The target was the bacterial ribosomal processing cysteine protease Prp: MLEIRILDKKDAICVRAEGHTGYAEEGKDIVCAGVSALLQTLLMWLAEEYGDRLEVEKRKGFLQVTFPAEEKSRFVFSVFLKGLREIERIYSKHLDIKEVKNDV

The starting binder was a nanobody: QVQLQESGGGLVQAGGSLRLSCAASGSLSSFFYMGWYRQAPGKEREFVAAILVNGGTFYADSVKGRFTISRDNAKNTVYLQMNSLKPEDTAVYYCAVERPLRLFGLYWGQGTQVTVSS

A model of the two together, with the target as the first chain:
Amino acid sequence: MLEIRILDKKDAICVRAEGHTGYAEEGKDIVCAGVSALLQTLLMWLAEEYGDRLEVEKRKGFLQVTFPAEEKSRFVFSVFLKGLREIERIYSKHLDIKEVKNDV
Amino acid sequence: QVQLQESGGGLVQAGGSLRLSCAASGSLSSFFYMGWYRQAPGKEREFVAAILVNGGTFYADSVKGRFTISRDNAKNTVYLQMNSLKPEDTAVYYCAVERPLRLFGLYWGQGTQVTVSS
């Protein structure tokens, strides 16, 4: 199971992805490939847009990205989240997405 | 499959500079993510800097303005230029790479020691 947790704060969005999709063996896992394409593309856009305002932690089986929350970043993120939610809908045994709004 | 070899570590006085190199056995253009990490004794390995295939870079807050990641695709080498070094930068530095479509599939080098004396 790959777990994605989204914390939507007032001034920042934190996305944490942890685990493994486990749909098929390494190199043949289409669920992993789909999720990876979406998250890697999002990360490229965030890095170009926010530069040193982007916070990233990446290690074995773990990625956490924190970026400024504003109209533009929320709009772009919503497009990627739509794709991720569709993968979750079809492959629910392999991807779990939870949004935690505010706050506090 | 992927072999990474770090070099350029050593002993340096505080305020000094070092340049780390990471030589890859394959083409750098085949990786999505190329990064540097460090691990001090008794601590977890922590992120330092990364460069993406599109040239985008990002840095840990503790090294911003002092460290610069770069790459030379012709030499299949990733660099970490470390300026204004502090004793707190003392660690084993590791190079890591990730392929496209393989989230969390990091390949690691063997590490190079950096020691910053006060």

The site combined a helical stretch of the target, from C32 to E48, with neighbouring strands and loops bearing L2, A17, H20, E26 and E55 to L63. The nanobody's CDR1 and CDR2 met the helix around L43 and M44, while CDR3 reached from its earlier turns across to the strands. Numbering is sequential along each chain, not by an antibody scheme. All structures and binding outcomes described here were computed, and none was measured. Each mutant was made from the running best and compared with it.

The first mutant, F58V+L101I, ranked worse. The binder's F58, in CDR2, had rested against target L43, A47 and V56, and its L101, in CDR3, against A33 and A37. Both swaps kept hydrophobic character but moved branching next to the backbone. The complex could not be modelled reliably, so neither could be singled out.

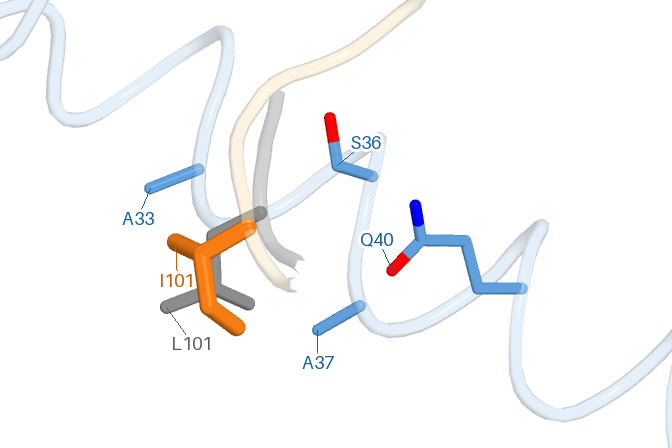
L101I beside target A33, S36, A37 and Q40, with the old side chain gray, the new one orange and target residues blue. Here and below, any dashes link polar atoms that lie close in one sampled model; a bond that most other predictions lack is treated as absent in the text.

F32H+F104S also lowered the predicted affinity. In CDR1, binder F32 had covered target Q40, L43 and M44, whereas histidine reached only Q40, with a hydrogen bond. In CDR3, F104 had nestled among target L2, A17, G61, F62 and L63, whereas serine hydrogen-bonded to E26. The new polar contacts apparently did not repay the lost nonpolar burial.

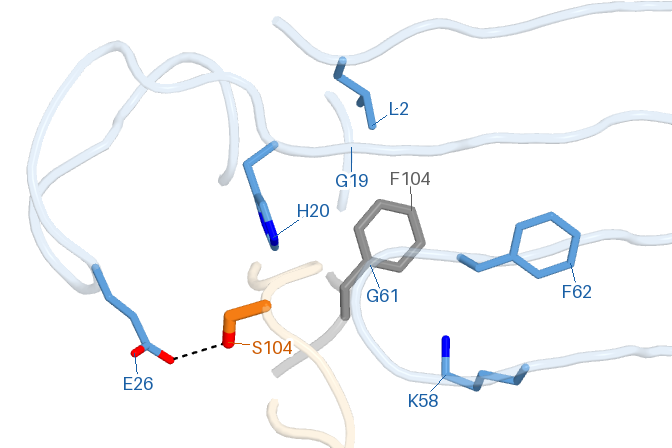
F104S with target L2, H20, E26, G61 and F62.

R102Q left the ranking about where it was. The CDR3 arginine had lain against target E26, and glutamine merely grazed that residue and its surroundings. The positive charge seemed to contribute little at this stage, and the starting design remained the running best.

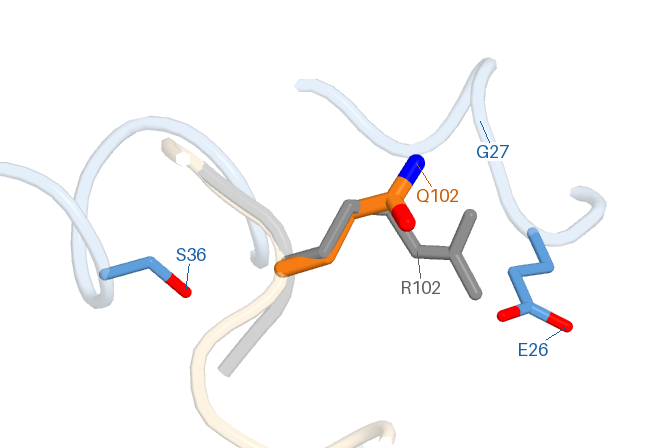
R102Q near target E26, G27 and S36.

F58L ranked far worse, and no dependable binding geometry emerged. Leucine is smaller than phenylalanine and lacks its flat face, so this version of the binder may have needed the ring against target L43, A47 and V56.

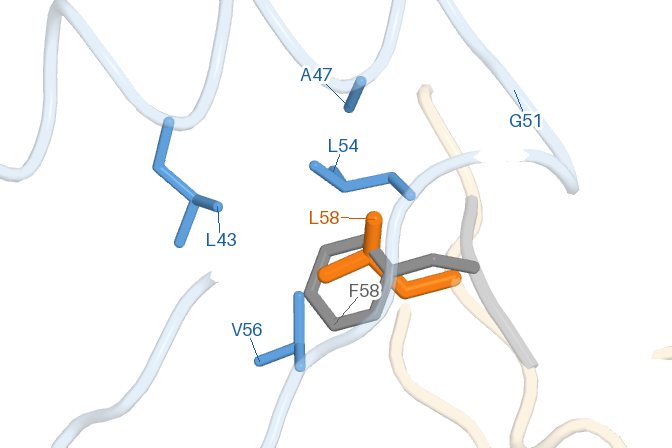
F58L, laid onto the earlier design's pose, near target L43, A47 and V56.

With G105Y, predicted affinity was higher, and the mutant became the running best. The CDR3 glycine had made no lasting contact, but tyrosine lay against the target's loop residues H20 and E26, and binder Y107 gained a hydrogen bond to E26. Covering this unused surface probably outweighed the loss of contacts from binder L52 to M44 and from K64 to the D52 backbone.

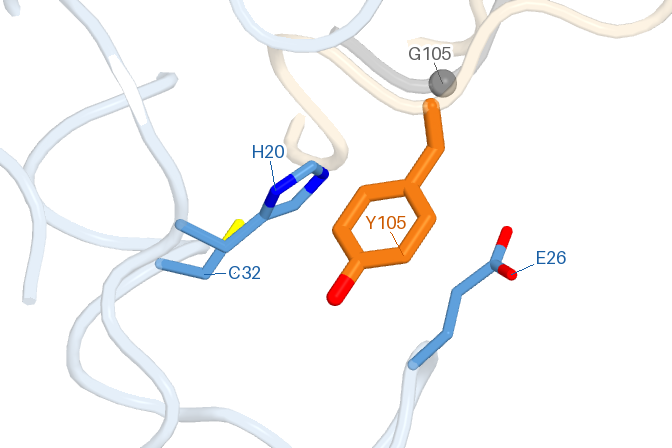
G105Y with target H20, E26 and C32.

F32G ranked far worse. Glycine removed the ring that had spanned target Q40, L43 and M44, and the binder could no longer be placed with confidence. As a lone swap, it suggested that this helical face needed covering, although added flexibility in CDR1 may also have mattered.

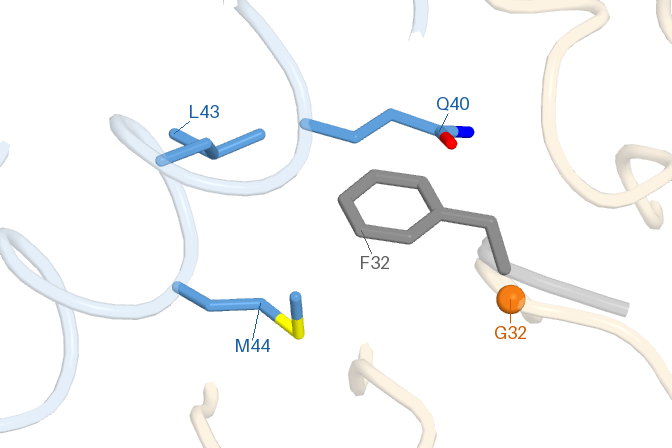
F32G opposite target Q40, L43 and M44.

F58L+L103F made no appreciable difference and was not kept. Binder L58 touched target L43, A47 and V56, where the ring had by now settled against A47, L54 and V56. In CDR3, F103 preserved leucine's backbone hydrogen bond to S36 and its contacts with S36, L39 and L63, and added Q40. Leucine at 58 was thus tolerated here, though whether through F103 or the earlier Y105 was unresolved.

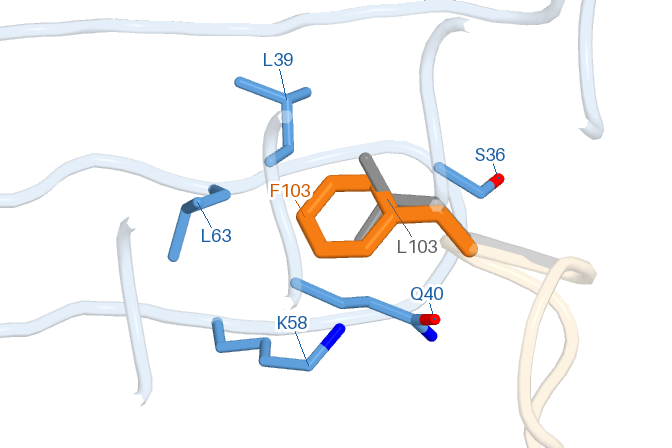
L103F among target S36, L39, Q40, K58 and L63.

L106E ranked better and was carried forward. The CDR3 leucine had leaned on target R59. Glutamate instead formed a salt bridge with K58, touched K60 and hydrogen-bonded to the G61 backbone. An acid plausibly suited this run of basic residues, even though the binder's Y37 lost its hydrogen bond to the K58 backbone.

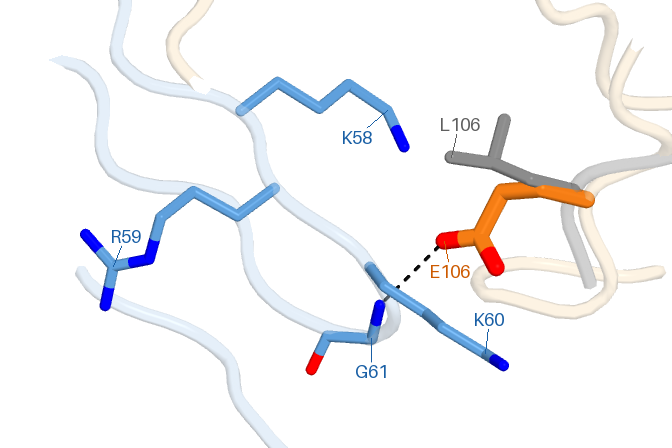
L106E alongside target K58, R59, K60 and G61.

Y33W+G56A raised the predicted affinity again, giving a new running best. In CDR1, the larger tryptophan kept tyrosine's contact with target K58 and extended to V56. In CDR2, alanine only brushed target A47, as glycine had. Broader packing or a stiffer CDR2 could have helped, but the swaps were never separated. The salt bridge from binder E106 to K58 disappeared, so it was evidently dispensable.

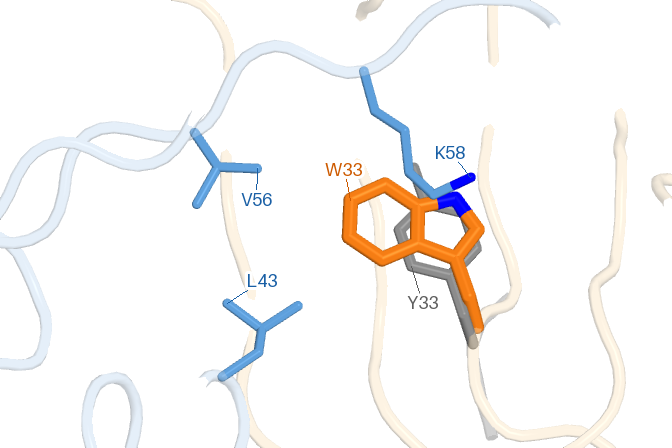
Y33W with target L43, V56 and K58.

For L103V+Y107V the ranking was essentially unchanged, and neither swap was retained. Valine at binder position 103 held the backbone hydrogen bond to target S36 but fell short of L39. Binder Y107, at the end of CDR3, had only skimmed E26, and its replacement made no persistent contact. Neither larger side chain appeared essential.

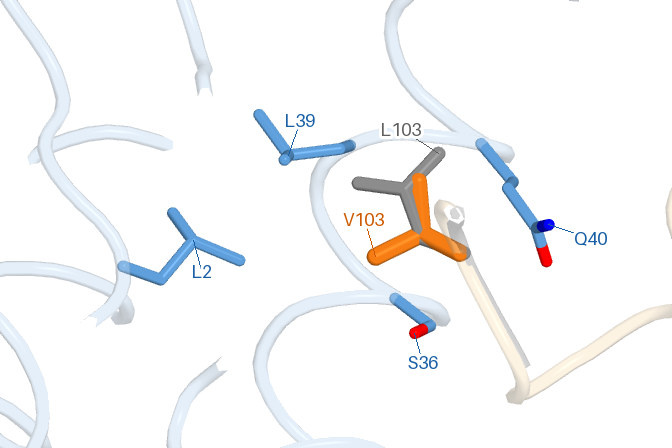
L103V near target L2, S36, L39 and Q40.

Predicted affinity was far lower with R99T+F104Q. Threonine at CDR3 position 99 kept arginine's backbone hydrogen bond to target Q40. Glutamine at 104 hydrogen-bonded to the backbones of A17, G61 and F62, but gave up the ring's packing against L2, A17, E18 and L63. As with serine, a polar group in this largely nonpolar pocket was the likelier cause, though a cost from R99T could not be excluded.

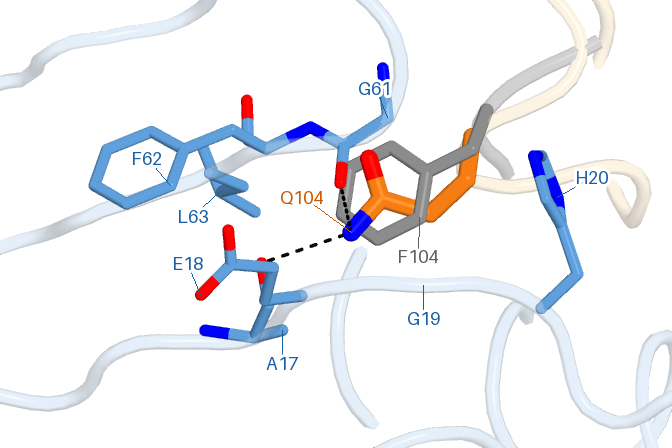
F104Q among target A17, E18, G61, F62 and L63.

F32Y+L103H ranked worse. The tyrosine at binder position 32 hydrogen-bonded to the target's Q40 backbone and still touched M44, but lost L43. Histidine at 103 kept the bond to S36 and lost L39. Since valine had also lost L39 with no net penalty, the cause more probably lay in the uncovered L43 or in bringing polar groups onto a hydrophobic surface.

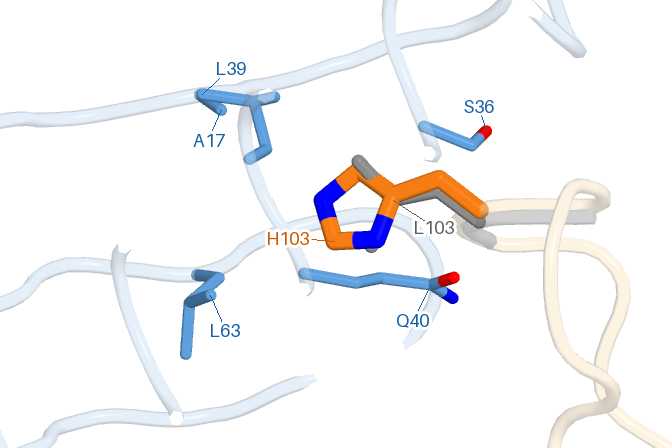
L103H with target S36, L39, Q40 and L63.

F58L, made on the current running best, ranked better and was adopted. Leucine kept the contacts with target A47 and V56 and released L54. The binder's framework residue F47 now met V56 and K58, and Y37 met K58, while W33 left V56. The smaller side chain may have let the framework settle closer. The same swap had been heavily penalized in the starting design, so its value depended on the swaps accepted in between, though the contacts did not reveal which.

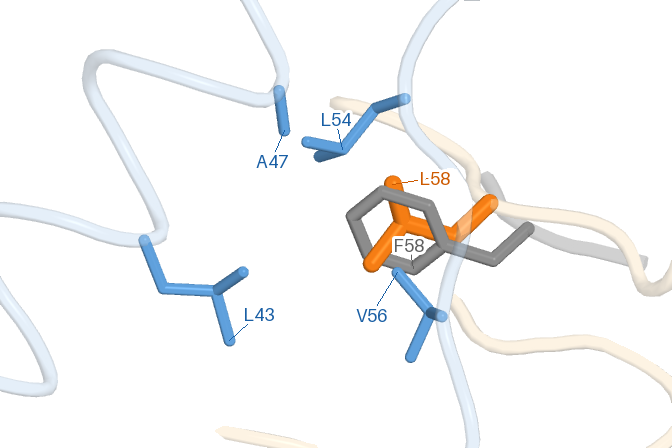
F58L beside target L43, A47, L54 and V56.

Y105F ranked about the same, and tyrosine stayed. Both rings lay against target H20, E26 and C32, which implied that the benefit at this binder position came from the ring, with little owed to the hydroxyl.

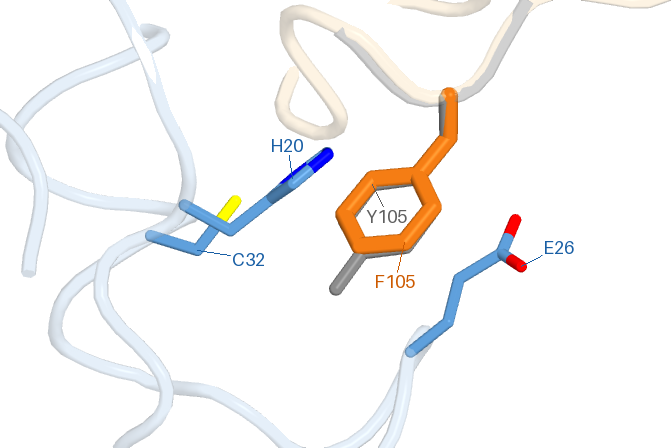
Y105F against target H20, E26 and C32.

L52N+L101V gave a far lower predicted affinity. In CDR2, binder L52 had covered target L43 and M44, whereas the polar asparagine scarcely reached M44 and E48. Valine at 101 kept A33 but lost A37 and the backbone hydrogen bond to Q40. Binder F32 also slipped off L43. The hold on the helix seemed to loosen at both ends, and the blame could not be divided.

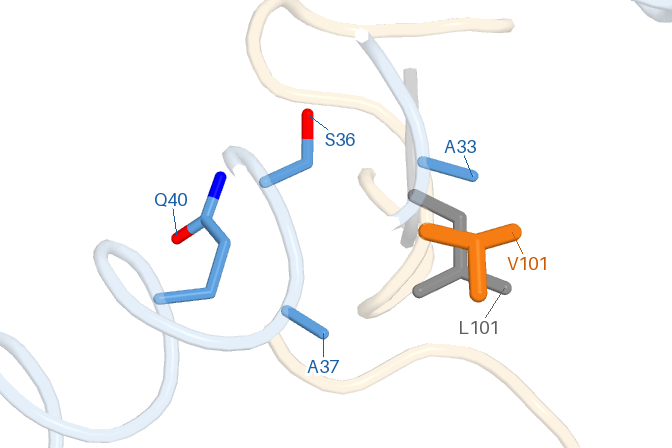
L101V facing target A33, S36, A37 and Q40.

L58M+Y105I ranked far worse. Methionine at binder position 58 retained target V56 but lost A47, and binder F47 lost its contacts with V56 and K58. Isoleucine at 105 abandoned H20, E26 and C32 for K58 and R59, and the salt bridge that binder R102 had by then formed with E26 vanished. Losing the ring fitted the earlier results at 105, but methionine may have shared the cost.

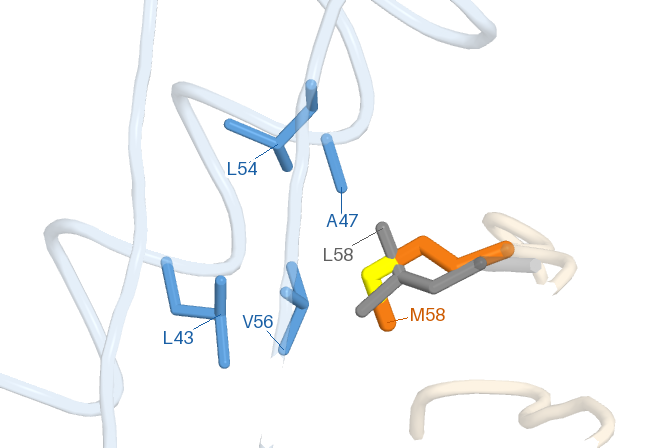
L58M near target L43, A47, L54 and V56.

The overall best design therefore carried Y33W+G56A+F58L+G105Y+L106E. It ranked far better than the start, and its interface was predicted with confidence: QVQLQESGGGLVQAGGSLRLSCAASGSLSSFFWMGWYRQAPGKEREFVAAILVNGATLYADSVKGRFTISRDNAKNTVYLQMNSLKPEDTAVYYCAVERPLRLFYEYWGQGTQVTVSS

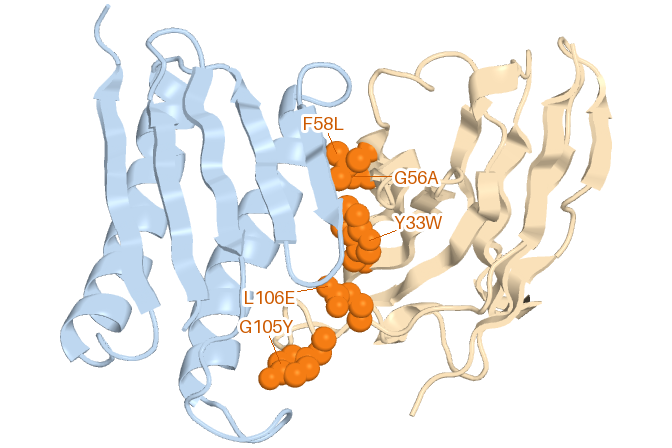
The final complex, with the target pale blue, the binder pale orange and the side chains that differ from the start shown as orange spheres.

Taken together, the predictions favored nonpolar cover for the target's helix: phenylalanine at binder position 32 and leucine at 52 over L43 and M44, and leucine at 101 against A33 and A37. They favored phenylalanine at 104 in the pocket around L2, A17 and L63, and an aromatic ring at 105 against H20, E26 and C32. Of these positions, only 32 and 105 were tested by lone swaps. Near the target's basic K58 to K60 stretch, glutamate was preferred at 106, and tryptophan at 33 did well together with alanine at 56. Leucine at 58, facing A47 and V56, was favored only once the other swaps were in place.

Positions 102, 103 and 107 looked more forgiving, with every side chain tried at 103 preserving the backbone hydrogen bond to target S36. The changes to avoid, by these predictions, were stripping the ring from 32 or 105, shortening the leucines along the helix at 52 and 101 together, and trading buried hydrophobic side chains for polar ones, even when the replacements made new hydrogen bonds.